# Design review: a minibinder against a Bacillales DinB-like domain-containing protein

Target protein, possibly a single domain of it: MNFIEYDLLFESRNQLIGEISDLNETELDHRPSPGVWSIAQICHHLYLTEQVFTDVIANGIRERDFTTIIQKNIYLVSDRTKKFASPANLSPSANPFQLASIMDLLAESRDRLFQVLYEMDANTRLNKKKAKHPMFGDLSLDQWIELLSLHEQRHTKQIQEIKLSLL

Starting binder, 86 residues: SIMKRWAVMRFWLLQKALFKVAEDLREGKLSLKQMEKFLKIIKIARKKVKEYGKEYNVDKDFTKETLKLIKKVRKALKKGVKKAKQ

In silico complex, binder last:
């Protein structure tokens, strides 16, 4: 029963939408400095990340069960004092975004993830399925879901920092 | 609203999980530890369903159906825990 992980997805997204829903185009596309993402670029990165995680989860659901999967310390991603490089395939577009376009992308990727979870066989045990993560190694699929929320929360904090810099 | 749609999907996922728990409990497949864990989770789930149902204006009948299922499964889990401790 994965209620806690699914609740984290819902709460994390609610917090993200709360931070961006009232931003104008100037705020959304402002880059704090060269080489630092705008809020729009962070949101596009979150979309790209969720699509990859959804692919991993959908594929991992079809794999065999494992008796024991070592739980990893995924909460390291929540520490903003540590630098975690983004893979190049998850780098956002340099093009400007409208808020409506960002909202459509975030809806598309979240709807797809929920559809995968909804269609999953009720007997599927996400904690008995795994997939390899580039940083953490083998993660159970319930940790993949939790990690998606933690990654989003890390970026929501980054968005809050950018918003403060605009005051 | 998009959050209403996701709240509805969240309730569907919860109902699906609750039906599975009920089946496993009827078939004697749950340990005492598992039943106690599910009771903790179900307490949180009941609070969130009430909260989300109101906040996001989820259909009242669907919200009530979900809460009724929570109540039924919680009662069955409590009975199973009591029996396992005898």
């Amino acid at each position: 029963m994965n209620f806690i992980e699914y609740d984290l997805l819902f709460e994390s997204r609610n917090q993200l939408i709360g931070e961006i829903s009232d931003l104008n185009e100037t705020e959304l596309d402002h880059r704090p400095s060269p080489g630092v993402w705008s809020i729009a670029q962070i949101c596009h990165h979150l979309y790209l990340t969720e699509q990859v995680f959804t692919d991993v989860i959908a594929n991992g659901i079809r794999e065999r069960d494992f008796t024991t999967i070592i739980q990893k310390n995924i909460y390291l991603v929540s520490d903003r004092t540590k630098k975690f490089a983004s893979p190049a395939n998850l780098s956002p577009s340099a093009n400007p975004f409208q808020l409506a376009s960002i909202m459509d992308l975030l809806a598309e990727s979240r709807d797809r993830l929920f559809q995968v979870l909804y269609e999953m066989d009720a007997n599927t045990r996400l904690n008995k399925k795994k997939a390899k993560h580039p940083m953490f190694g083998d993660l159970s699929l319930d940790q993949w879901i939790e990690l998606l929320s933690l990654h989003e929360q890390r970026h929501t904090k980054q968005i809050q920092e950018i918003k403060l810099s605009l005051l | 609203s998009i959050m209403k749609r996701w709240a509805v999907m969240r309730f569907w996922l919860l109902q699906k999980a609750l039906f599975k728990v009920a089946e496993d409990l009827r078939e004697g497949k749950l340990s005492l530890k598992q039943m106690e864990k599910f009771l903790k989770i179900i307490k949180i789930a009941r609070k969130k369903v009430k909260e989300y149902g109101k906040e996001y204006n989820v259909d009242k009948d669907f919200t009530k159906e979900t809460l009724k299922l929570i109540k039924k499964v919680r009662k069955a889990l409590k009975k199973g825990v009591k029996k396992a401790k005898q």

The site is a mostly helical face of the target. Its aromatic residues Phe3, Tyr6, Phe10, Phe114 and Tyr118 lie alongside Met1 and the acidic Asp7, Glu11 and Asp111. The binder meets them with its first two helices.

All structures and binding changes here are computational predictions, with nothing measured experimentally. Every mutation is in the binder, and each mutant is built on and compared with the template, the best design so far.

## Leucine 14 to phenylalanine, lysine 48 to arginine, tyrosine 56 to methionine

Binder Leu14 touches target Phe3. Lys48 touches target Phe3 and Asp7 and forms a salt bridge with Glu11, while Tyr56 touches target Phe10 and hydrogen-bonds to Asn14.

The mutant ranks worse. Phe14 adds target Met1, Arg48 moves the salt bridge to Asp7, and Met56 loses the hydrogen bond. The polar changes may be responsible, but no mutation is isolated.

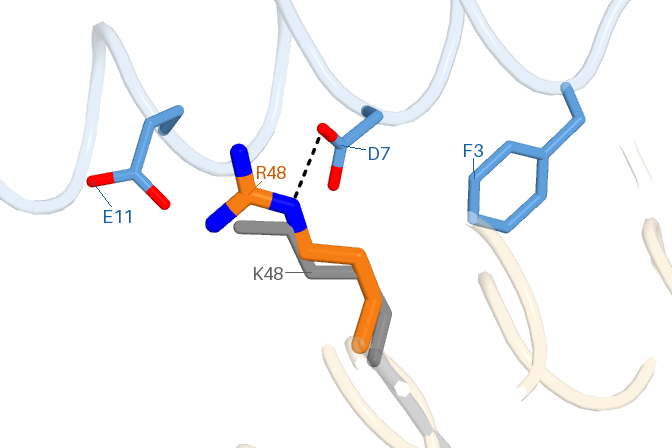
Lysine 48 to arginine, with the old side chain gray, the new one orange, and target Phe3, Asp7 and Glu11 blue. These views use one predicted model apiece and draw its polar contacts as dashes; the text follows the consensus of the predictions, so the two can differ.

## Methionine 9 to valine

Met9, in the binder's first helix, rests against target Phe114. Predicted affinity decreases sharply. Valine still touches Phe114, so the contacts leave the loss unexplained, though a short, branched side chain may fill the space less well.

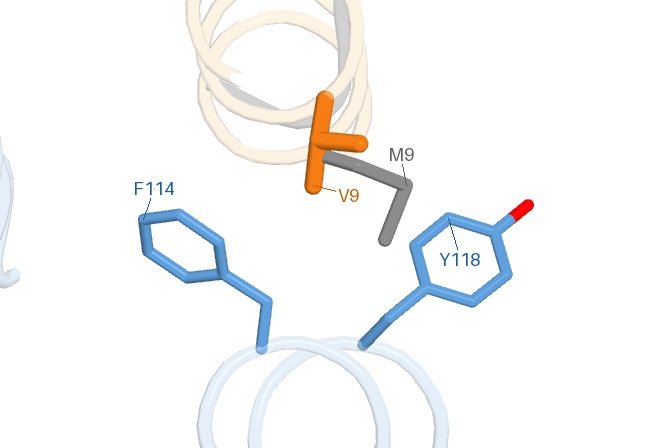
Methionine 9 to valine, with target Phe114 and Tyr118.

## Alanine 45 to phenylalanine

Ala45, in the binder's second helix, faces target Phe3. The mutation is predicted to weaken binding. The new ring also reaches target Ile4 and Asp7, but binder Arg10 and Ile44 lose Phe3, suggesting that the bulk disturbs neighboring packing.

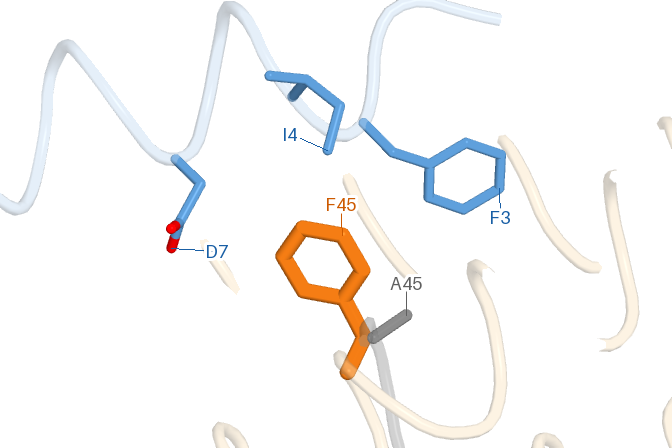
Alanine 45 to phenylalanine, with target Phe3, Ile4 and Asp7.

## Lysine 48 to aspartate

Binder Lys48 lies along target Phe3 and Asp7 and pairs with Glu11. This mutant ranks far worse. Aspartate makes no stable contact and the binder shifts, taking its Met3 and Trp6 off target Phe10. Repulsion from Asp7 and Glu11 is a likely cause.

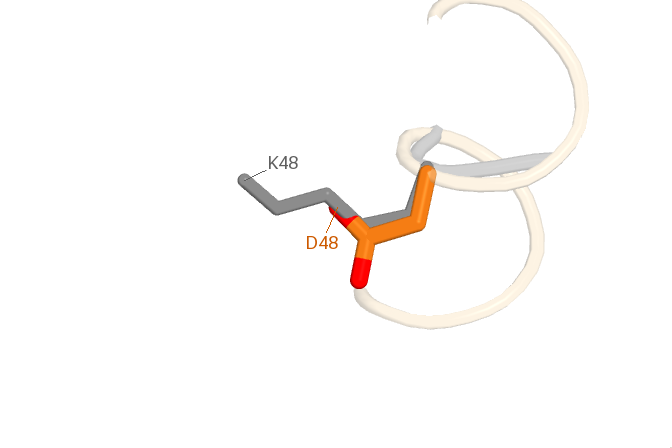
Lysine 48 to aspartate, with the old binder overlaid on the new pose and no target residue near enough to draw.

## Leucine 13 to methionine, leucine 14 to threonine, alanine 45 to isoleucine

Binder Leu13 sits among target Tyr6, Phe114, Leu117 and Tyr118, while Leu14 and Ala45 meet target Phe3. Predicted affinity decreases. Met13 loses Leu117, Thr14 only grazes Phe3, and Ile45 keeps Phe3 as binder Ile44 and Lys48 lose it. Poorer packing at either patch could be responsible.

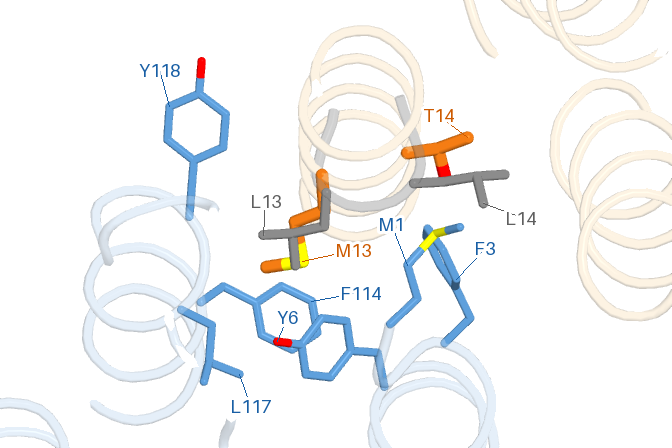
Leucine 13 to methionine and leucine 14 to threonine, with target Met1, Phe3, Tyr6, Phe114, Leu117 and Tyr118.

## Methionine 3 to tyrosine

Met3, near the binder's N-terminus, contacts target Phe10 and Asn14. The change is predicted to destabilize the complex greatly. Tyrosine keeps Asn14 but trades Phe10 for target Ile17, perhaps because a rigid ring cannot follow methionine's flexible path.

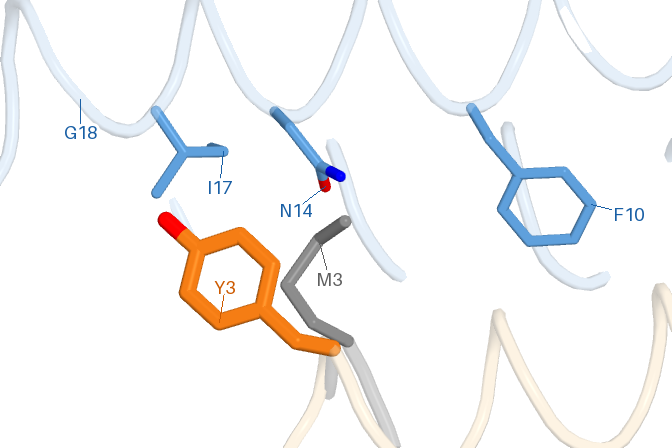
Methionine 3 to tyrosine, with target Phe10, Asn14, Ile17 and Gly18.

## Alanine 7 to tyrosine

Ala7, in the binder's first helix, lies against target Phe10. The mutant ranks far worse. Tyrosine retains that contact, but binder Tyr52 loses its hydrogen bond to target Asp7, possibly through crowding.

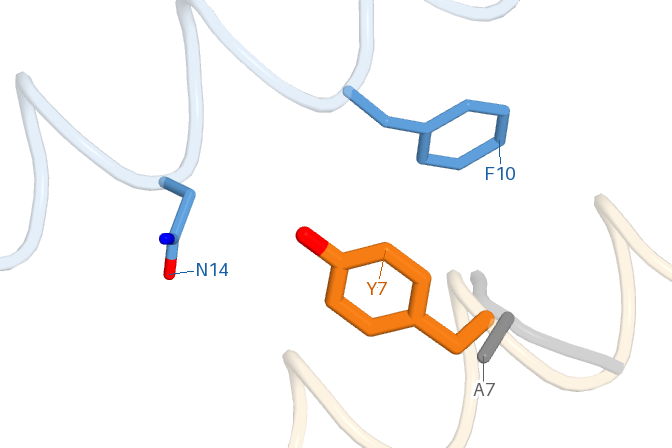
Alanine 7 to tyrosine, with target Phe10 and Asn14.

## Arginine 5 to lysine

Binder Arg5 forms a salt bridge with target Asp111. The swap is predicted to weaken binding. Lysine preserves both charge and bridge, so the contacts offer no explanation.

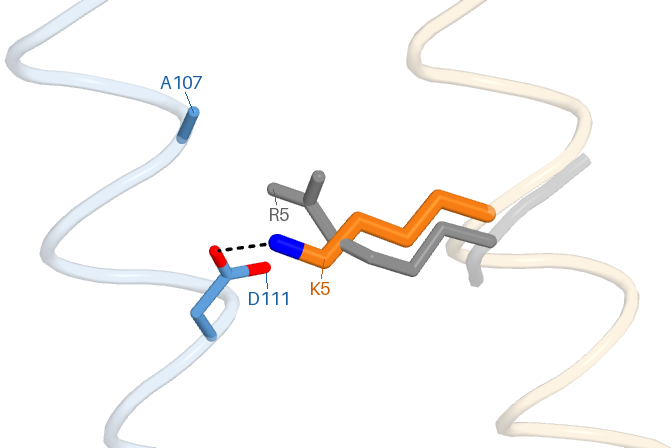
Arginine 5 to lysine, with target Ala107 and Asp111.

## Methionine 3 to lysine, tryptophan 6 to alanine, isoleucine 41 to leucine

Binder Met3 touches target Phe10 and Asn14, and Ile41 touches target Met1 and Phe3. Trp6 spans target Phe10, Arg13, Ala107, Arg110 and Phe114 and hydrogen-bonds to Asp111.

Predicted affinity decreases steeply, and the binder can no longer be placed reliably. Removing the broad tryptophan ring is a plausible cause, though the other mutations may contribute.

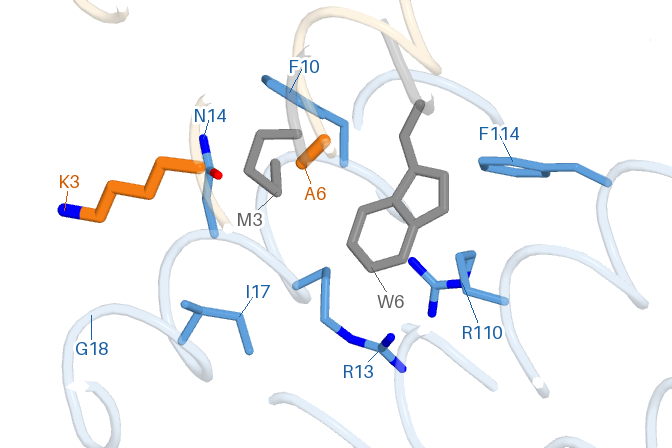
Tryptophan 6 to alanine and methionine 3 to lysine, with target residues including Phe10, Arg13, Asn14 and Phe114.

## Leucine 14 to lysine, lysine 16 to isoleucine, alanine 17 to leucine

Binder Leu14 and Ala17 touch target Phe3 and Met1, respectively. Lys16 touches target Ala122 and hydrogen-bonds to the backbone of Tyr118 and Met120.

The mutant ranks far worse, and its binding mode is uncertain. A charge beside Phe3 could be costly, as could isoleucine's inability to make those hydrogen bonds.

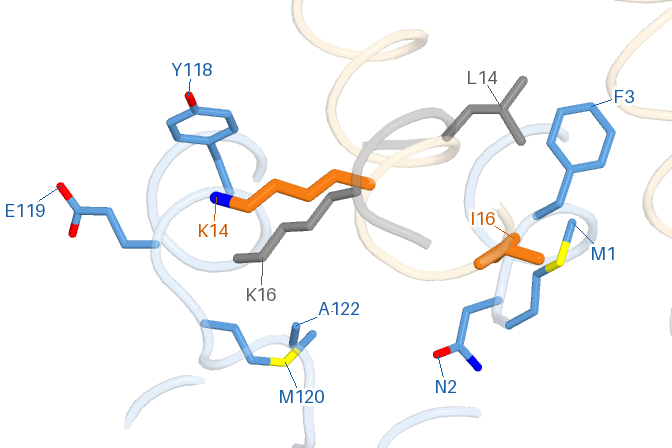
Lysine 16 to isoleucine and leucine 14 to lysine, overlaid on the template's pose, with target residues including Phe3, Tyr118 and Met120.

## Methionine 3 to arginine, leucine 13 to histidine, tyrosine 52 to phenylalanine

Binder Met3 meets target Phe10 and Asn14, and Leu13 occupies the hydrophobic patch around target Phe114. Tyr52 touches Phe10 and hydrogen-bonds to target Asp7 and Glu11.

Together these mutations are predicted to weaken binding severely. No dependable pose emerges, perhaps because two nonpolar side chains turn polar while a hydrogen-bonding hydroxyl disappears.

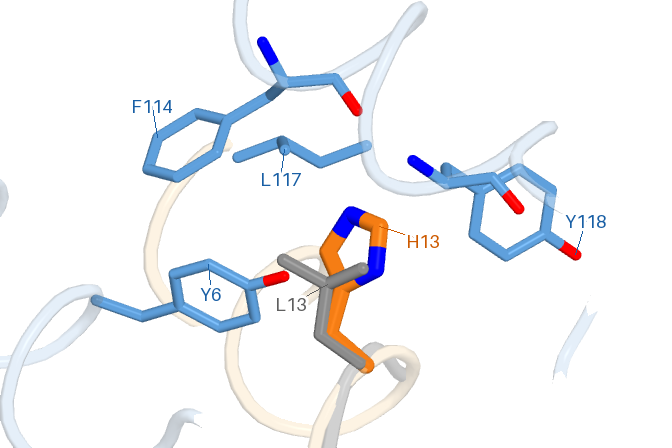
Leucine 13 to histidine, overlaid on the template's pose, with target Tyr6, Phe114, Leu117 and Tyr118.

## Lysine 48 to tyrosine

Binder Lys48 contacts target Phe3 and Asp7 and offers its charge to Glu11. Predicted affinity decreases greatly. Tyrosine keeps the packing but cannot form the salt bridge. All three replacements at this position lose the Glu11 pairing, which suggests that it matters.

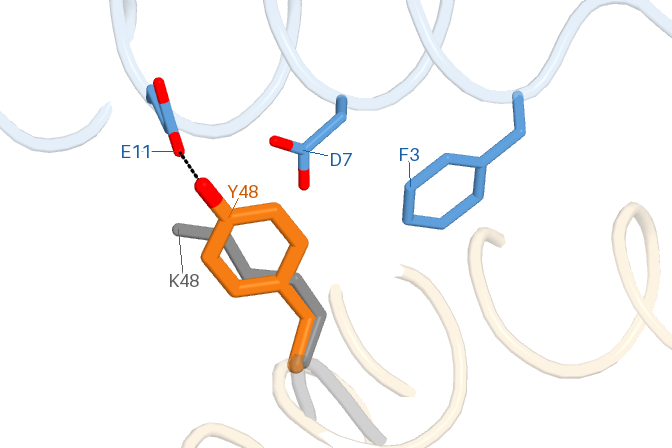
Lysine 48 to tyrosine, with target Phe3, Asp7 and Glu11.

## Methionine 3 to lysine, tryptophan 6 to serine, tyrosine 56 to phenylalanine

Binder Met3 and Tyr56 both engage target Phe10 and Asn14, while Trp6 stretches from Phe10 to target Asp111 and Phe114. The combination is predicted to destabilize the complex severely and leaves the binder's placement unresolved. Losing tryptophan is again suspect, but Met3 changes too, and phenylalanine cannot hydrogen-bond to Asn14.

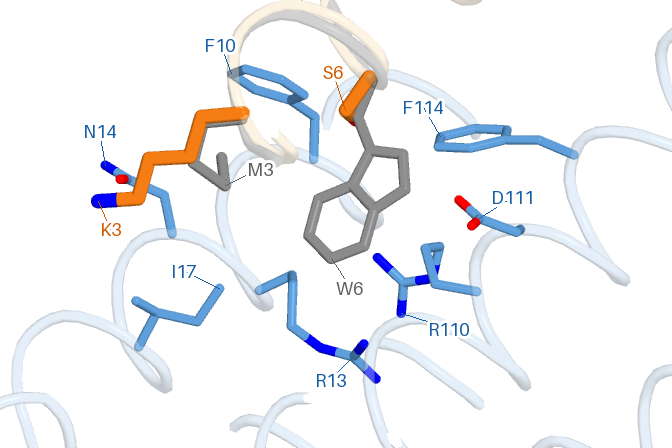
Tryptophan 6 to serine and methionine 3 to lysine, overlaid on the template's pose, with target residues including Phe10, Asp111 and Phe114.

## Phenylalanine 38 to valine

Phe38, in the binder's second helix, leans on target Met1. The mutant ranks about the same and is not kept. Valine scarcely reaches Met1, so this packing appears dispensable.

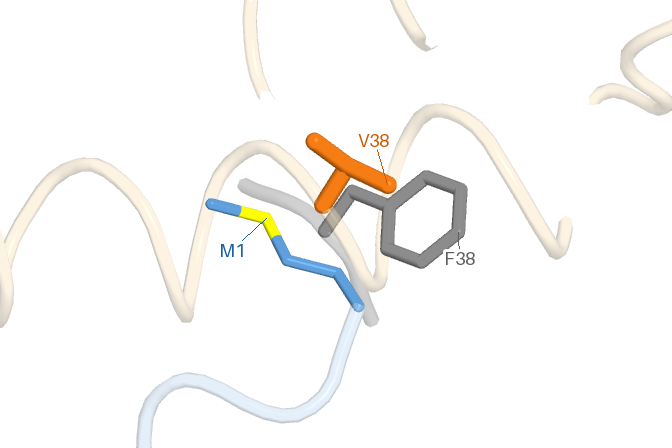
Phenylalanine 38 to valine, with target Met1.

## Tryptophan 12 to lysine

Trp12, in the binder's first helix, contacts target Tyr118. Predicted affinity increases, and this mutant becomes the template. Lysine touches the same residue, so no new contact explains the gain. Its hydrocarbon stem may suffice for packing while its charged tip suits water.

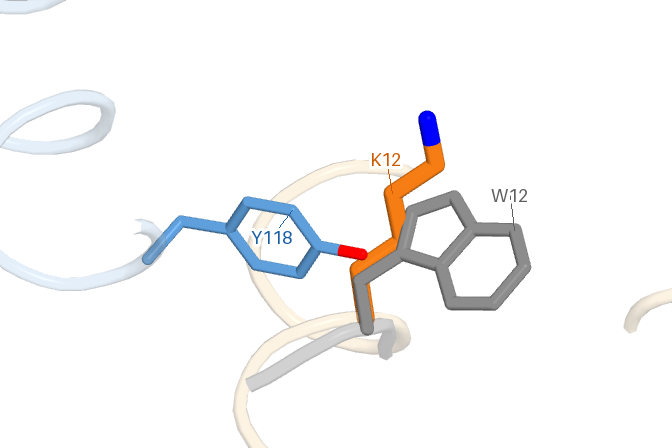
Tryptophan 12 to lysine, with target Tyr118.

## Arginine 10 to leucine, alanine 17 to glutamate, phenylalanine 38 to glutamate

In this template, binder Arg10 touches target Phe3 and Tyr6 and hydrogen-bonds to the Phe3 backbone. Ala17 and Phe38 both meet target Met1. The set is predicted to stabilize the complex and is carried forward.

Leu10 nestles among target Phe3, Tyr6 and Phe10. Glu17 touches target Met1, Asn2 and Tyr6 and hydrogen-bonds to the Asn2 backbone, while Glu38 bonds to that of Met1. Nearby, binder Val21 reaches Met1, and Asp24 forms a salt bridge with target Arg125. Leucine plausibly suits the aromatic cluster and the carboxylates the target's N-terminus, but their contributions cannot be separated.

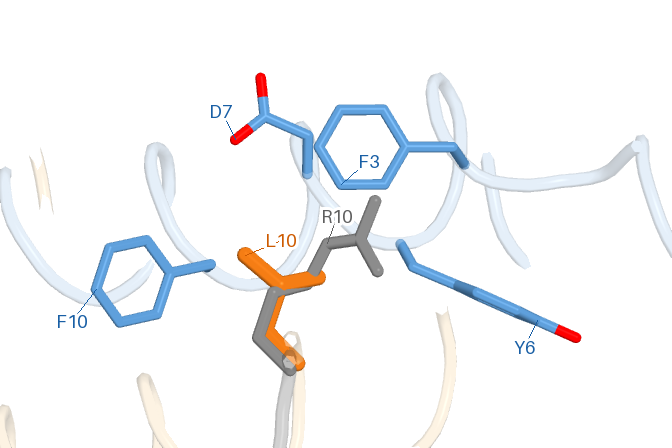
Arginine 10 to leucine, with target Phe3, Tyr6, Asp7 and Phe10.

## Arginine 5 to lysine, leucine 18 to serine, valine 21 to proline

Binder Arg5 pairs with target Asp111, while Leu18 and Val21 touch target Met1. Predicted affinity is essentially unchanged, and the template stays. Lys5 and Pro21 keep their contacts, whereas Ser18 only brushes Met1. The cost of Lys5 alone is not evident here, so it may depend on context or be offset.

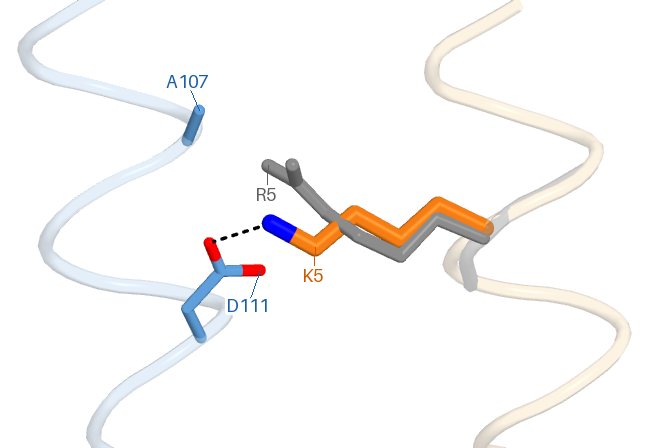
Arginine 5 to lysine, with target Ala107 and Asp111.

## Isoleucine 2 to leucine, leucine 13 to phenylalanine, lysine 20 to arginine

Binder Ile2 touches target Ala107, and Leu13 fills the patch around target Phe114. Lys20 contacts target Ala122 and the like-charged Arg125 and hydrogen-bonds to the Thr124 backbone.

The mutant ranks about level with the template, which is retained. Leu2 and Phe13 keep their partners, suggesting some tolerance for hydrophobic swaps. Arg20 loses the packing and hydrogen bond but remains near Arg125.

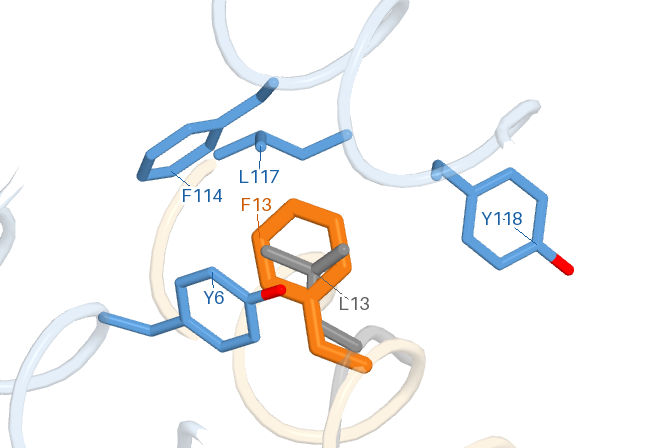
Leucine 13 to phenylalanine, with target Tyr6, Phe114, Leu117 and Tyr118.

## The resulting design

The best design combines tryptophan 12 to lysine, arginine 10 to leucine, alanine 17 to glutamate and phenylalanine 38 to glutamate. It ranks far better than the start, with a confidently predicted interface.

Final sequence: SIMKRWAVMLFKLLQKELFKVAEDLREGKLSLKQMEKELKIIKIARKKVKEYGKEYNVDKDFTKETLKLIKKVRKALKKGVKKAKQ

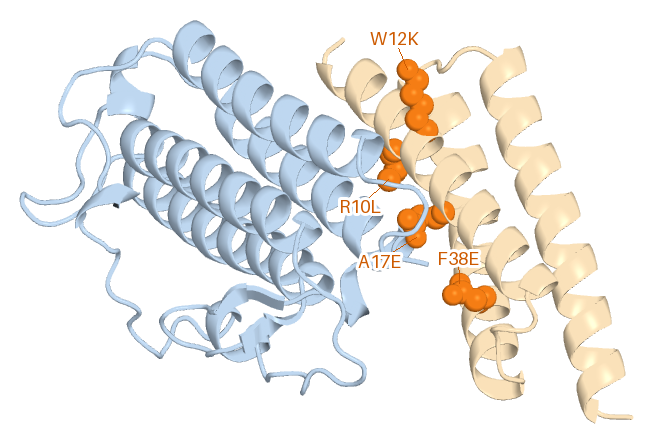
The final complex, with the target pale blue, the binder pale orange and side chains that differ from the start as orange spheres.

## What the predictions favor

The predictions favor a hydrophobic first helix against the target's aromatic residues, with binder Met3, Trp6, Met9, Leu10 and Leu14, and leucine or possibly phenylalanine at 13. Of these, only Met3 and Met9 are tested singly. Binder positions 7 and 45 appear to need small side chains.

Around this core, they favor polar partners: binder Lys48 and Tyr52 for target Asp7 and Glu11, Arg5 for target Asp111, Tyr56 for target Asn14, and Lys16 for the target backbone. Lysine outranks tryptophan at binder position 12. Glutamates at 17 and 38 suit the target's N-terminus, at least alongside Leu10.

The changes to avoid in the binder are aromatic bulk at 3, 7 or 45, valine at 9, an acidic or aromatic residue at 48, and combinations that shrink Trp6 or make Leu13 or Leu14 polar.